Researcher: The target is a DksA C4-type domain-containing protein from Methylobacteriaceae, possibly a single domain of it: MPEDWKDELRQRYAWAARTPLAVGEGWRALLADTFERLDAAIRSVPADANGMAFQCHDVKEKYGTLRIEMVPYVEEVEAICLDAENRSETVCDVCGSTGRVREGAWVMVRCDAHAKGLGA

The starting design is a 92-residue minibinder: QNVEEAIEAMEEAIEKMIELFEESGDEDDISEEEQKEFAESFRIILRNLRKIADHPKYTKLRRLFRQFLREIDSESPSLEKLRELLREAEAV

Predicted structure:
């Protein structure tokens, strides 16, 4: 088997080479799209800005929301992160189909098929 | 109007998160109901922050709200820093 899609993202994007990706399989497409958009935005920053080496410090799920931390703070880059974080509220973290926030014993985003046994 | 409502909603959500942080402080110790309230407040901030994204007039507020989310989500959030960020946001 390939390592996993998380290793592929880390290999493809230098600014994410060491980023923990503590998320479910269902957010694969969301993160792949988001990382492509982030890379495009980062490339638009002038190369002479030598003190602005972008790094993704963390990508995780917590209480049903995607969290992406990019450093340094640049408005265009943050807008992409914010969009992904908002989009995650309707993406099942198991399979990637349309879901909604479920509030069983934990808060998570699941489609109807993957919400069984959660009490929601 | 719509932007003012978004700012008020975010400040209210921040106040709720600070209250929950004061009462808990350890993720493993929060009740199911507190977890739901924390998650809801976080989502309110995210949704409303999107409404003021890229609006030049609110650049300072955006940064303050984003800093708040980073602090609350850090390994060791500081209650003093969270309160300072809220005060600064209210003064804008």
């Amino acid at each position: 088997m390939p390592e996993d899609w998380k290793d592929e993202l880390r290999q493809r994007y230098a600014w994410a080479a060491r980023t923990p990706l503590a998320v479910g399989e269902g957010w694969r497409a969301l993160l792949a799209d988001t990382f492509e958009r982030l890379d495009a935005a980062i490339r638009s920053v002038p190369a002479d800005a030598n003190g602005m080496a972008f790094q993704c410090h963390d990508v995780k799920e917590k209480y049903g929301t995607l969290r992406i931390e990019m450093v340094p703070y640049v408005e265009e880059v943050e807008a992409i992160c914010l969009d992904a974080e908002n989009r995650s509220e309707t993406v099942c973290d198991v399979c990637g189909s349309t879901g909604r926030v479920r509030e069983g014993a934990w808060v998570m985003v699941r489609c109807d098929a993957h919400a069984k046994g959660l009490g929601a | 109007q719509n932007v003012e409502e978004a700012i008020e909603a975010m400040e209210e959500a921040i106040e709720k998160m600070i209250e929950l942080f004061e009462e808990s402080g350890d993720e493993d110790d929060i009740s199911e109901e507190e977890q739901k309230e924390f998650a809801e407040s976080f989502r309110i901030i995210l949704r409303n922050l999107r409404k003021i994204a890229d609006h030049p007039k609110y650049t300072k507020l955006r940064r303050l709200f984003r800093q708040f989310l980073r602090e609350i989500d850090s390994e060791s959030p500081s209650l003093e820093k969270l309160r300072e960020l809220l005060r600064e946001a209210e003064a804008v």

Where do they meet?

Modeller: The binder's second and third helices cover an acidic helical face of the target, from Glu75 to Glu89, plus neighbouring strands and loops bearing Lys62, Tyr63, Arg67 and Glu103. Every structure and outcome here is a computed prediction, not a laboratory measurement. Each round is compared with the reference, the best design so far.

Researcher: Does binding get worse or better with Glu40Arg?

Modeller: Better, most likely. Glu40, in the binder's second helix, has no lasting target contact, whereas arginine forms a salt bridge with the target's Glu103. Replacing a like charge with an opposite one probably explains the gain. This variant becomes the reference.

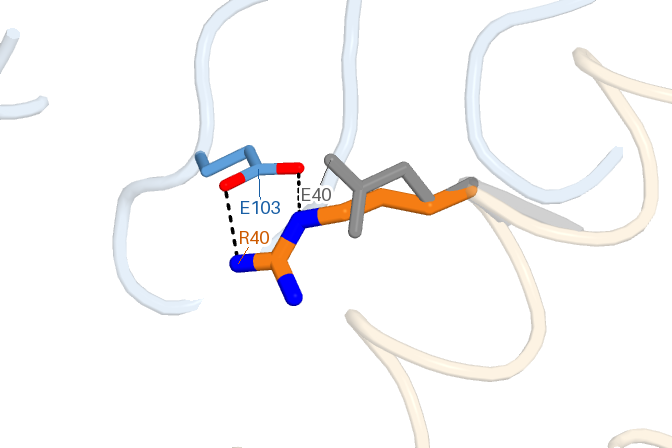
Glu40Arg beside the target's Glu103, with the old side chain gray, the new one orange and target residues blue. In every panel, a dashed line is a polar contact in that particular model; the text follows the consensus of the predictions, so the two can differ.

Researcher: If the binder carried Leu46Arg, would binding get stronger?

Modeller: No, it is predicted to weaken greatly. Leu46, in the second helix, rests against the target's Glu85. Arginine adds salt bridges to the target's Glu85 and Glu89, but the binder's Arg43, Leu49 and Thr59 lose packing contacts. The longer, charged side chain may disturb its neighbours' fit. Leucine stays.

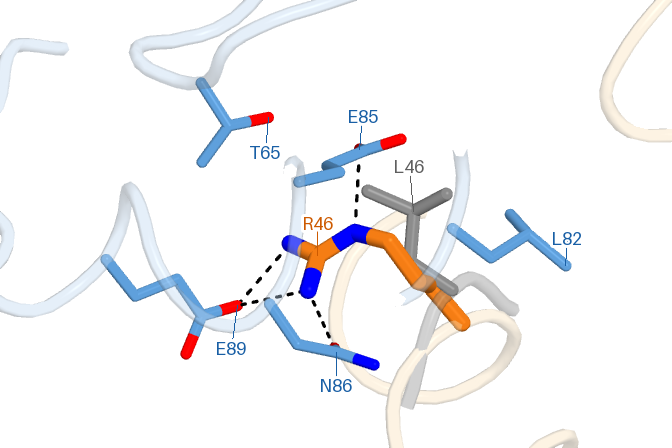
Leu46Arg among the target's Thr65, Leu82, Glu85, Asn86 and Glu89.

Researcher: Does Glu15Lys reduce affinity?

Modeller: No, predicted affinity seems steady. Position 15 lies in the binder's first helix, and neither side chain keeps any contact with the target, so the charge reversal probably has little to act on. The reference stands.

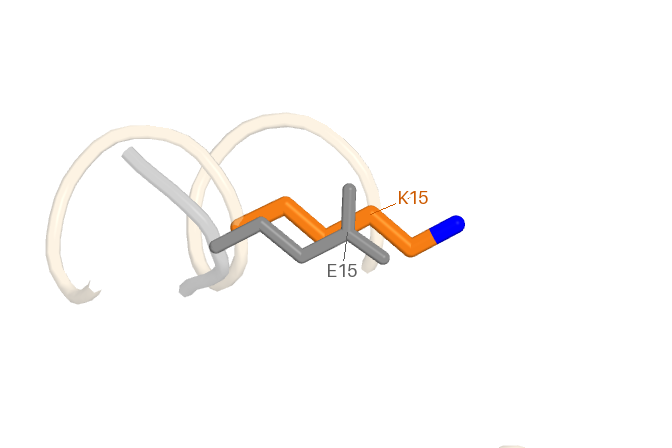
Glu15Lys, with no target residue near enough to be drawn.

Researcher: How does Arg66Lys alter recognition of the target?

Modeller: Predicted recognition worsens sharply. Arg66, in the third helix, lies against the target's Tyr73 and forms salt bridges with its Glu78 and Glu85. Lysine keeps the bridges but packs against Glu78 instead of the tyrosine. Charge alone seems insufficient, and arginine's broad, flat guanidinium group may be what fits. Arginine stays.

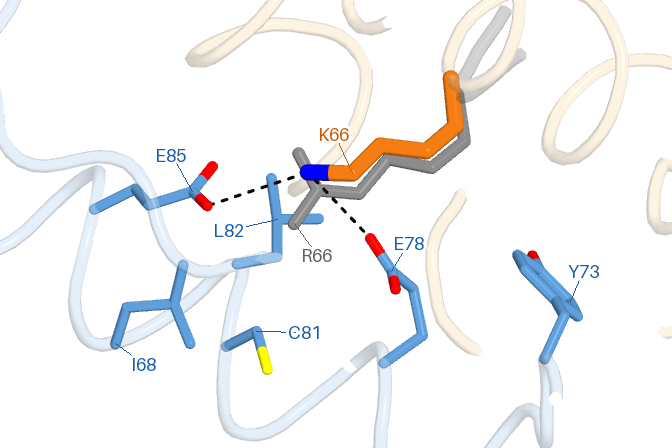
Arg66Lys with target residues including Tyr73, Glu78 and Glu85.

Researcher: Is Arg70Tyr worth synthesizing for tighter binding?

Modeller: Probably not; predicted binding looks unchanged. The binder's Arg70, in the third helix, touches the target's Glu69, hydrogen-bonds to its Ile68 backbone and pairs with its Glu78. Tyrosine packs against both glutamates and hydrogen-bonds to Glu78, apparently an even trade. The reference is unchanged.

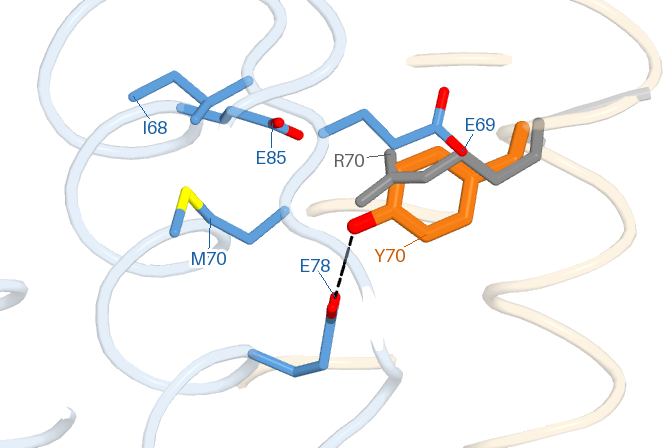
Arg70Tyr near the target's Ile68, Glu69, Met70, Glu78 and Glu85.

Researcher: State how Lys36Gln + Asp73Thr alters the interaction.

Modeller: The modelled interaction is diminished. In the second helix, Gln36 keeps lysine's contacts with the target's Glu103 and Gly104 and adds a backbone hydrogen bond. In the third, Thr73 gives up aspartate's salt bridges to the target's Lys62 and Arg67, leaning on Lys62 and Tyr63 instead. Those lost bridges could be the cost, but the mutations come together, so neither can be singled out. Both are dropped.

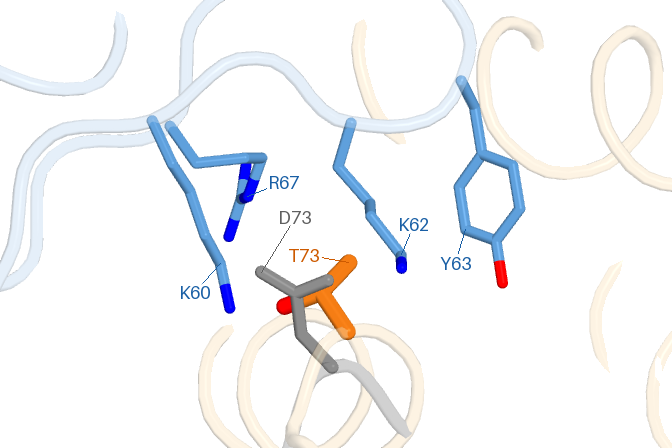
Asp73Thr facing the target's Lys60, Lys62, Tyr63 and Arg67.

Researcher: Is binding worse or better with Glu27His?

Modeller: Most likely neither. Position 27 is in a binder loop, where neither glutamate nor histidine engages the target consistently. The mutation is not kept.

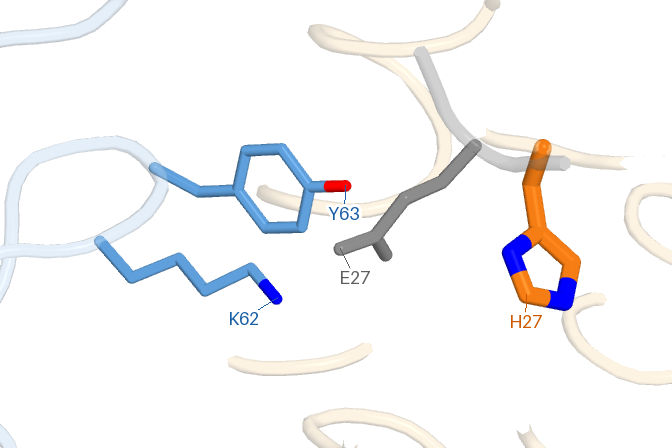
Glu27His with the target's Lys62 and Tyr63.

Researcher: With Ala53Trp + Asp73Thr, would binding get stronger?

Modeller: Yes, it is expected to strengthen. Ala53, in the second helix, only grazes the target's Leu82. Tryptophan spreads across the target's Glu75, Glu78, Ala79 and Leu82 and hydrogen-bonds to the Glu75 backbone. The binder's Thr73 again loses the salt bridges but keeps its backbone hydrogen bond to the target's Lys60. The large ring plausibly covers underused surface, though neither mutation is tested alone. Both enter the reference.

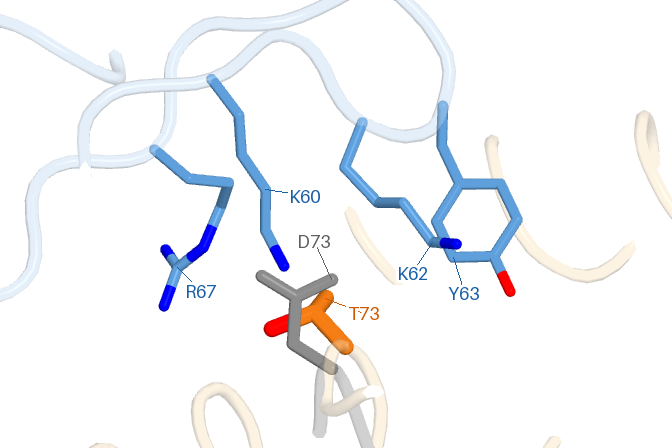
Asp73Thr alongside the target's Lys60, Lys62, Tyr63 and Arg67.

Researcher: Does Phe38Lys reduce affinity?

Modeller: Yes, predicted affinity seems to fall steeply. Phe38, in the second helix, sits against the target's Tyr63. With lysine, the binder cannot be placed reliably, so there are no new contacts to interpret. A charge is probably unwelcome in this nonpolar contact. The reference stands.

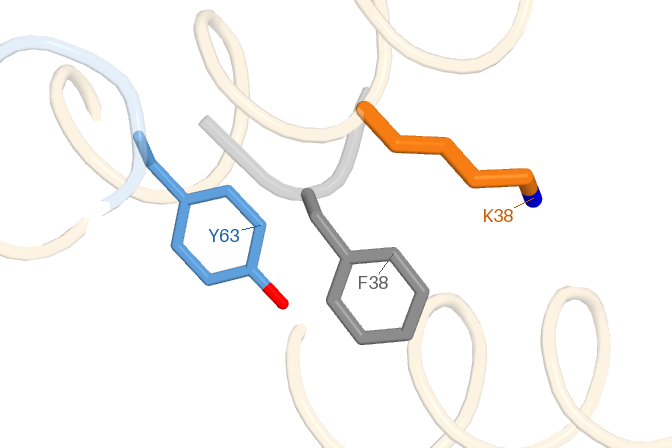
Phe38Lys laid onto the reference's pose, beside the target's Tyr63.

Researcher: How does Ala39Trp alter recognition?

Modeller: Recognition is predicted to become far worse. Ala39, in the second helix, tucks against the target's Tyr63 and Val107. With tryptophan, the binder adopts a different pose in which this residue has no stable target contact. The space probably cannot hold so large a ring. Alanine stays.

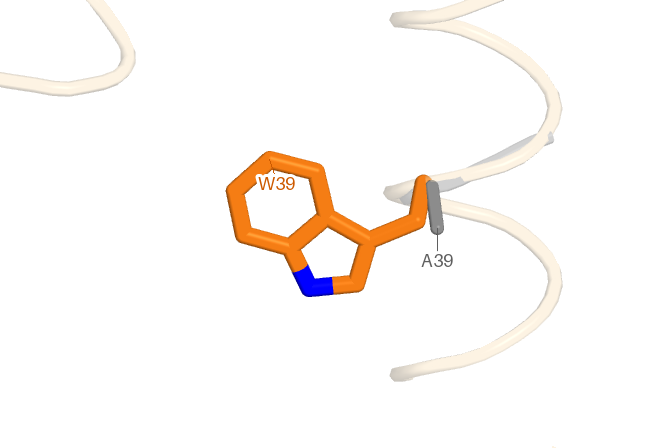
Ala39Trp with the old binder laid onto the new pose and no target residue near enough to be drawn.

Researcher: Is Phe38Met worth making if I want tighter binding?

Modeller: Yes, the prediction suggests it is. Methionine packs against the target's Tyr63 just as phenylalanine does, so the contacts alone don't explain the gain. Taken with the lysine result, the position seems to want a nonpolar side chain, and a flexible one may settle better. Met38 joins the reference.

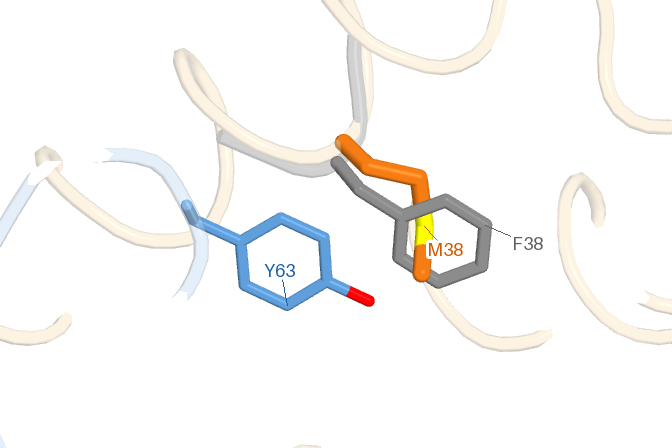
Phe38Met next to the target's Tyr63.

Researcher: State how Arg70Tyr alters the interaction in this reference.

Modeller: It leaves the predicted interaction essentially unaltered. Tyrosine replaces the salt bridge to the target's Glu78 with a hydrogen bond, loses the bond to its Met70 backbone and gains packing on its Arg67. Meanwhile the binder's Leu46 loses packing against the target helix. The changes appear to balance, and arginine stays.

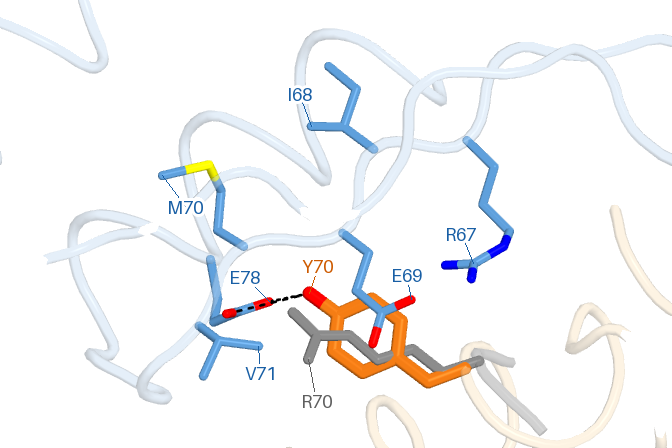
Arg70Tyr with target residues including Arg67, Glu69, Met70 and Glu78.

Researcher: Does binding get worse or better with Gln35Tyr?

Modeller: Much worse, most likely. Gln35, in the second helix, only brushes the target's Tyr63 in the reference, yet tyrosine leaves the binder without a dependable placement. In the starting design this glutamine also lies against the target's Trp106 and Val107, so a rigid ring may lack room, though that is uncertain. Glutamine stays.

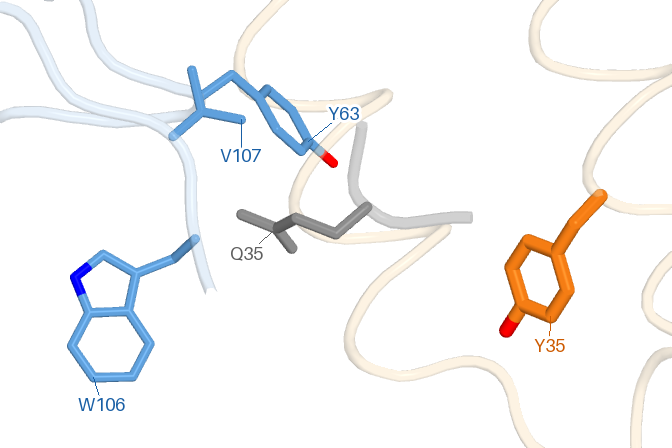
Gln35Tyr laid onto the reference's pose, near the target's Tyr63, Trp106 and Val107.

Researcher: If the binder carried Lys36Gln without a partner mutation, would binding get stronger?

Modeller: No, predicted binding would stay about the same. Both side chains rest on the target's Glu103, and glutamine adds a hydrogen bond to its Gly104 backbone. That casts suspicion on Asp73Thr for the earlier pair's decline, although the reference has since changed. Lysine stays.

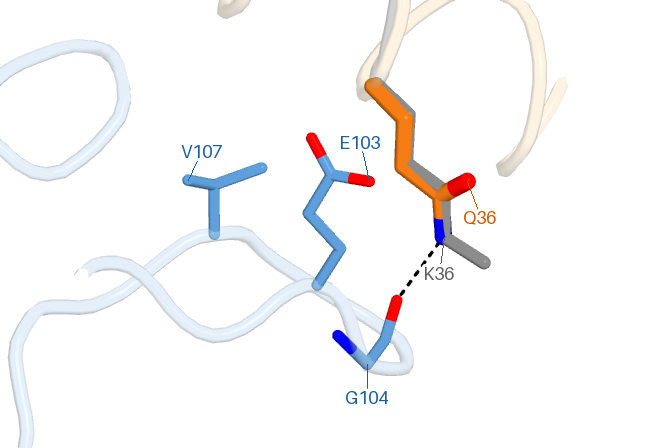
Lys36Gln beside the target's Glu103, Gly104 and Val107.

Researcher: Does Phe42Leu reduce affinity?

Modeller: Yes, computed affinity seems to drop sharply. Phe42, in the second helix, packs against the target's Tyr63 and Arg67, and with leucine no convincing complex emerges. Leucine is also hydrophobic, so the ring's reach or flat face probably matters. Phenylalanine stays.

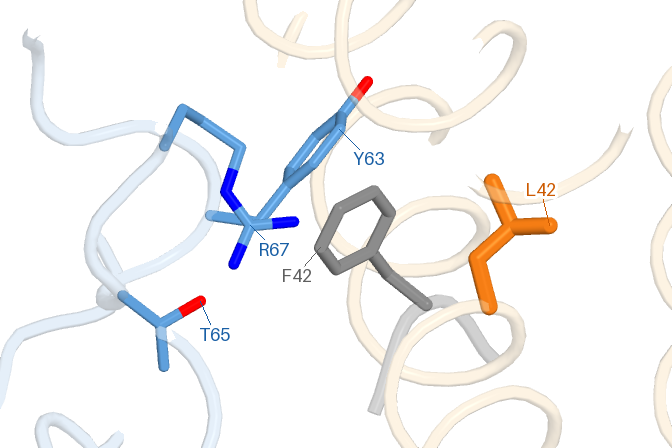
Phe42Leu laid onto the reference's pose, with the target's Tyr63, Thr65 and Arg67.

Researcher: How does Arg62Gln + Arg70Ile alter recognition?

Modeller: Predicted recognition is about unchanged. These third-helix arginines form salt bridges with the target's Glu75 and Glu78, respectively. Both bridges go, leaving Gln62 lightly touching the target's Tyr73 and Ile70 packed against it. Either the bridges contribute little or the new packing compensates. The reference stands.

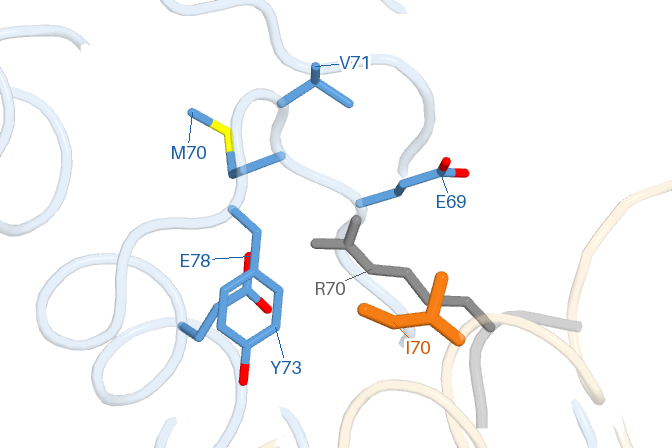
Arg70Ile near the target's Glu69, Met70, Val71, Tyr73 and Glu78.

Researcher: Which design is best overall?

Modeller: The one carrying Phe38Met + Glu40Arg + Ala53Trp + Asp73Thr. It is predicted to bind far better than the start, with a confidently modelled interface: QNVEEAIEAMEEAIEKMIELFEESGDEDDISEEEQKEMARSFRIILRNLRKIWDHPKYTKLRRLFRQFLREITSESPSLEKLRELLREAEAV

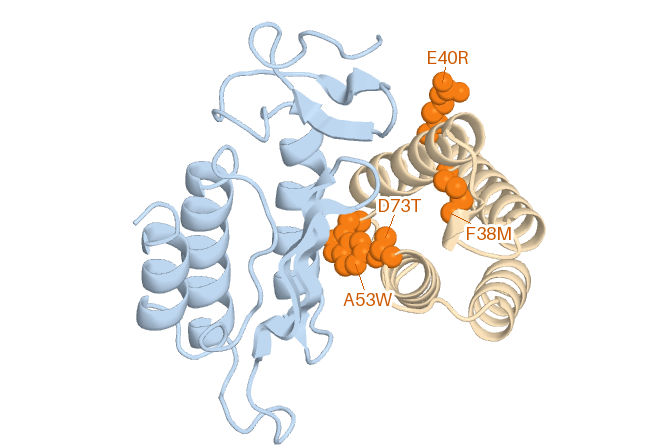
The whole final complex, target pale blue and binder pale orange, with side chains that differ from the start as orange spheres.

Researcher: What does this target want from a binder?

Modeller: The predictions favor a close nonpolar fit around the target's Tyr63: methionine at binder position 38, small alanine at 39 and aromatic phenylalanine at 42. Against the target's acidic helix, they favor leucine at 46 and arginine, rather than lysine, at 66. Arginine at 40 suits the target's Glu103. Tryptophan at 53, covering the surface by the target's Leu82, is favored together with threonine at 73, though their separate contributions are unresolved. The binder's Arg43, Arg47 and Arg50 also pair with target acids but are never varied.

Binder positions 15, 27, 36 and 70 tolerate the replacements tried, as does 62 within its pair. The predictions argue against bulky rings at 35 or 39, losing the ring at 42, and positive charge at 38 or 46, even where it brings new salt bridges.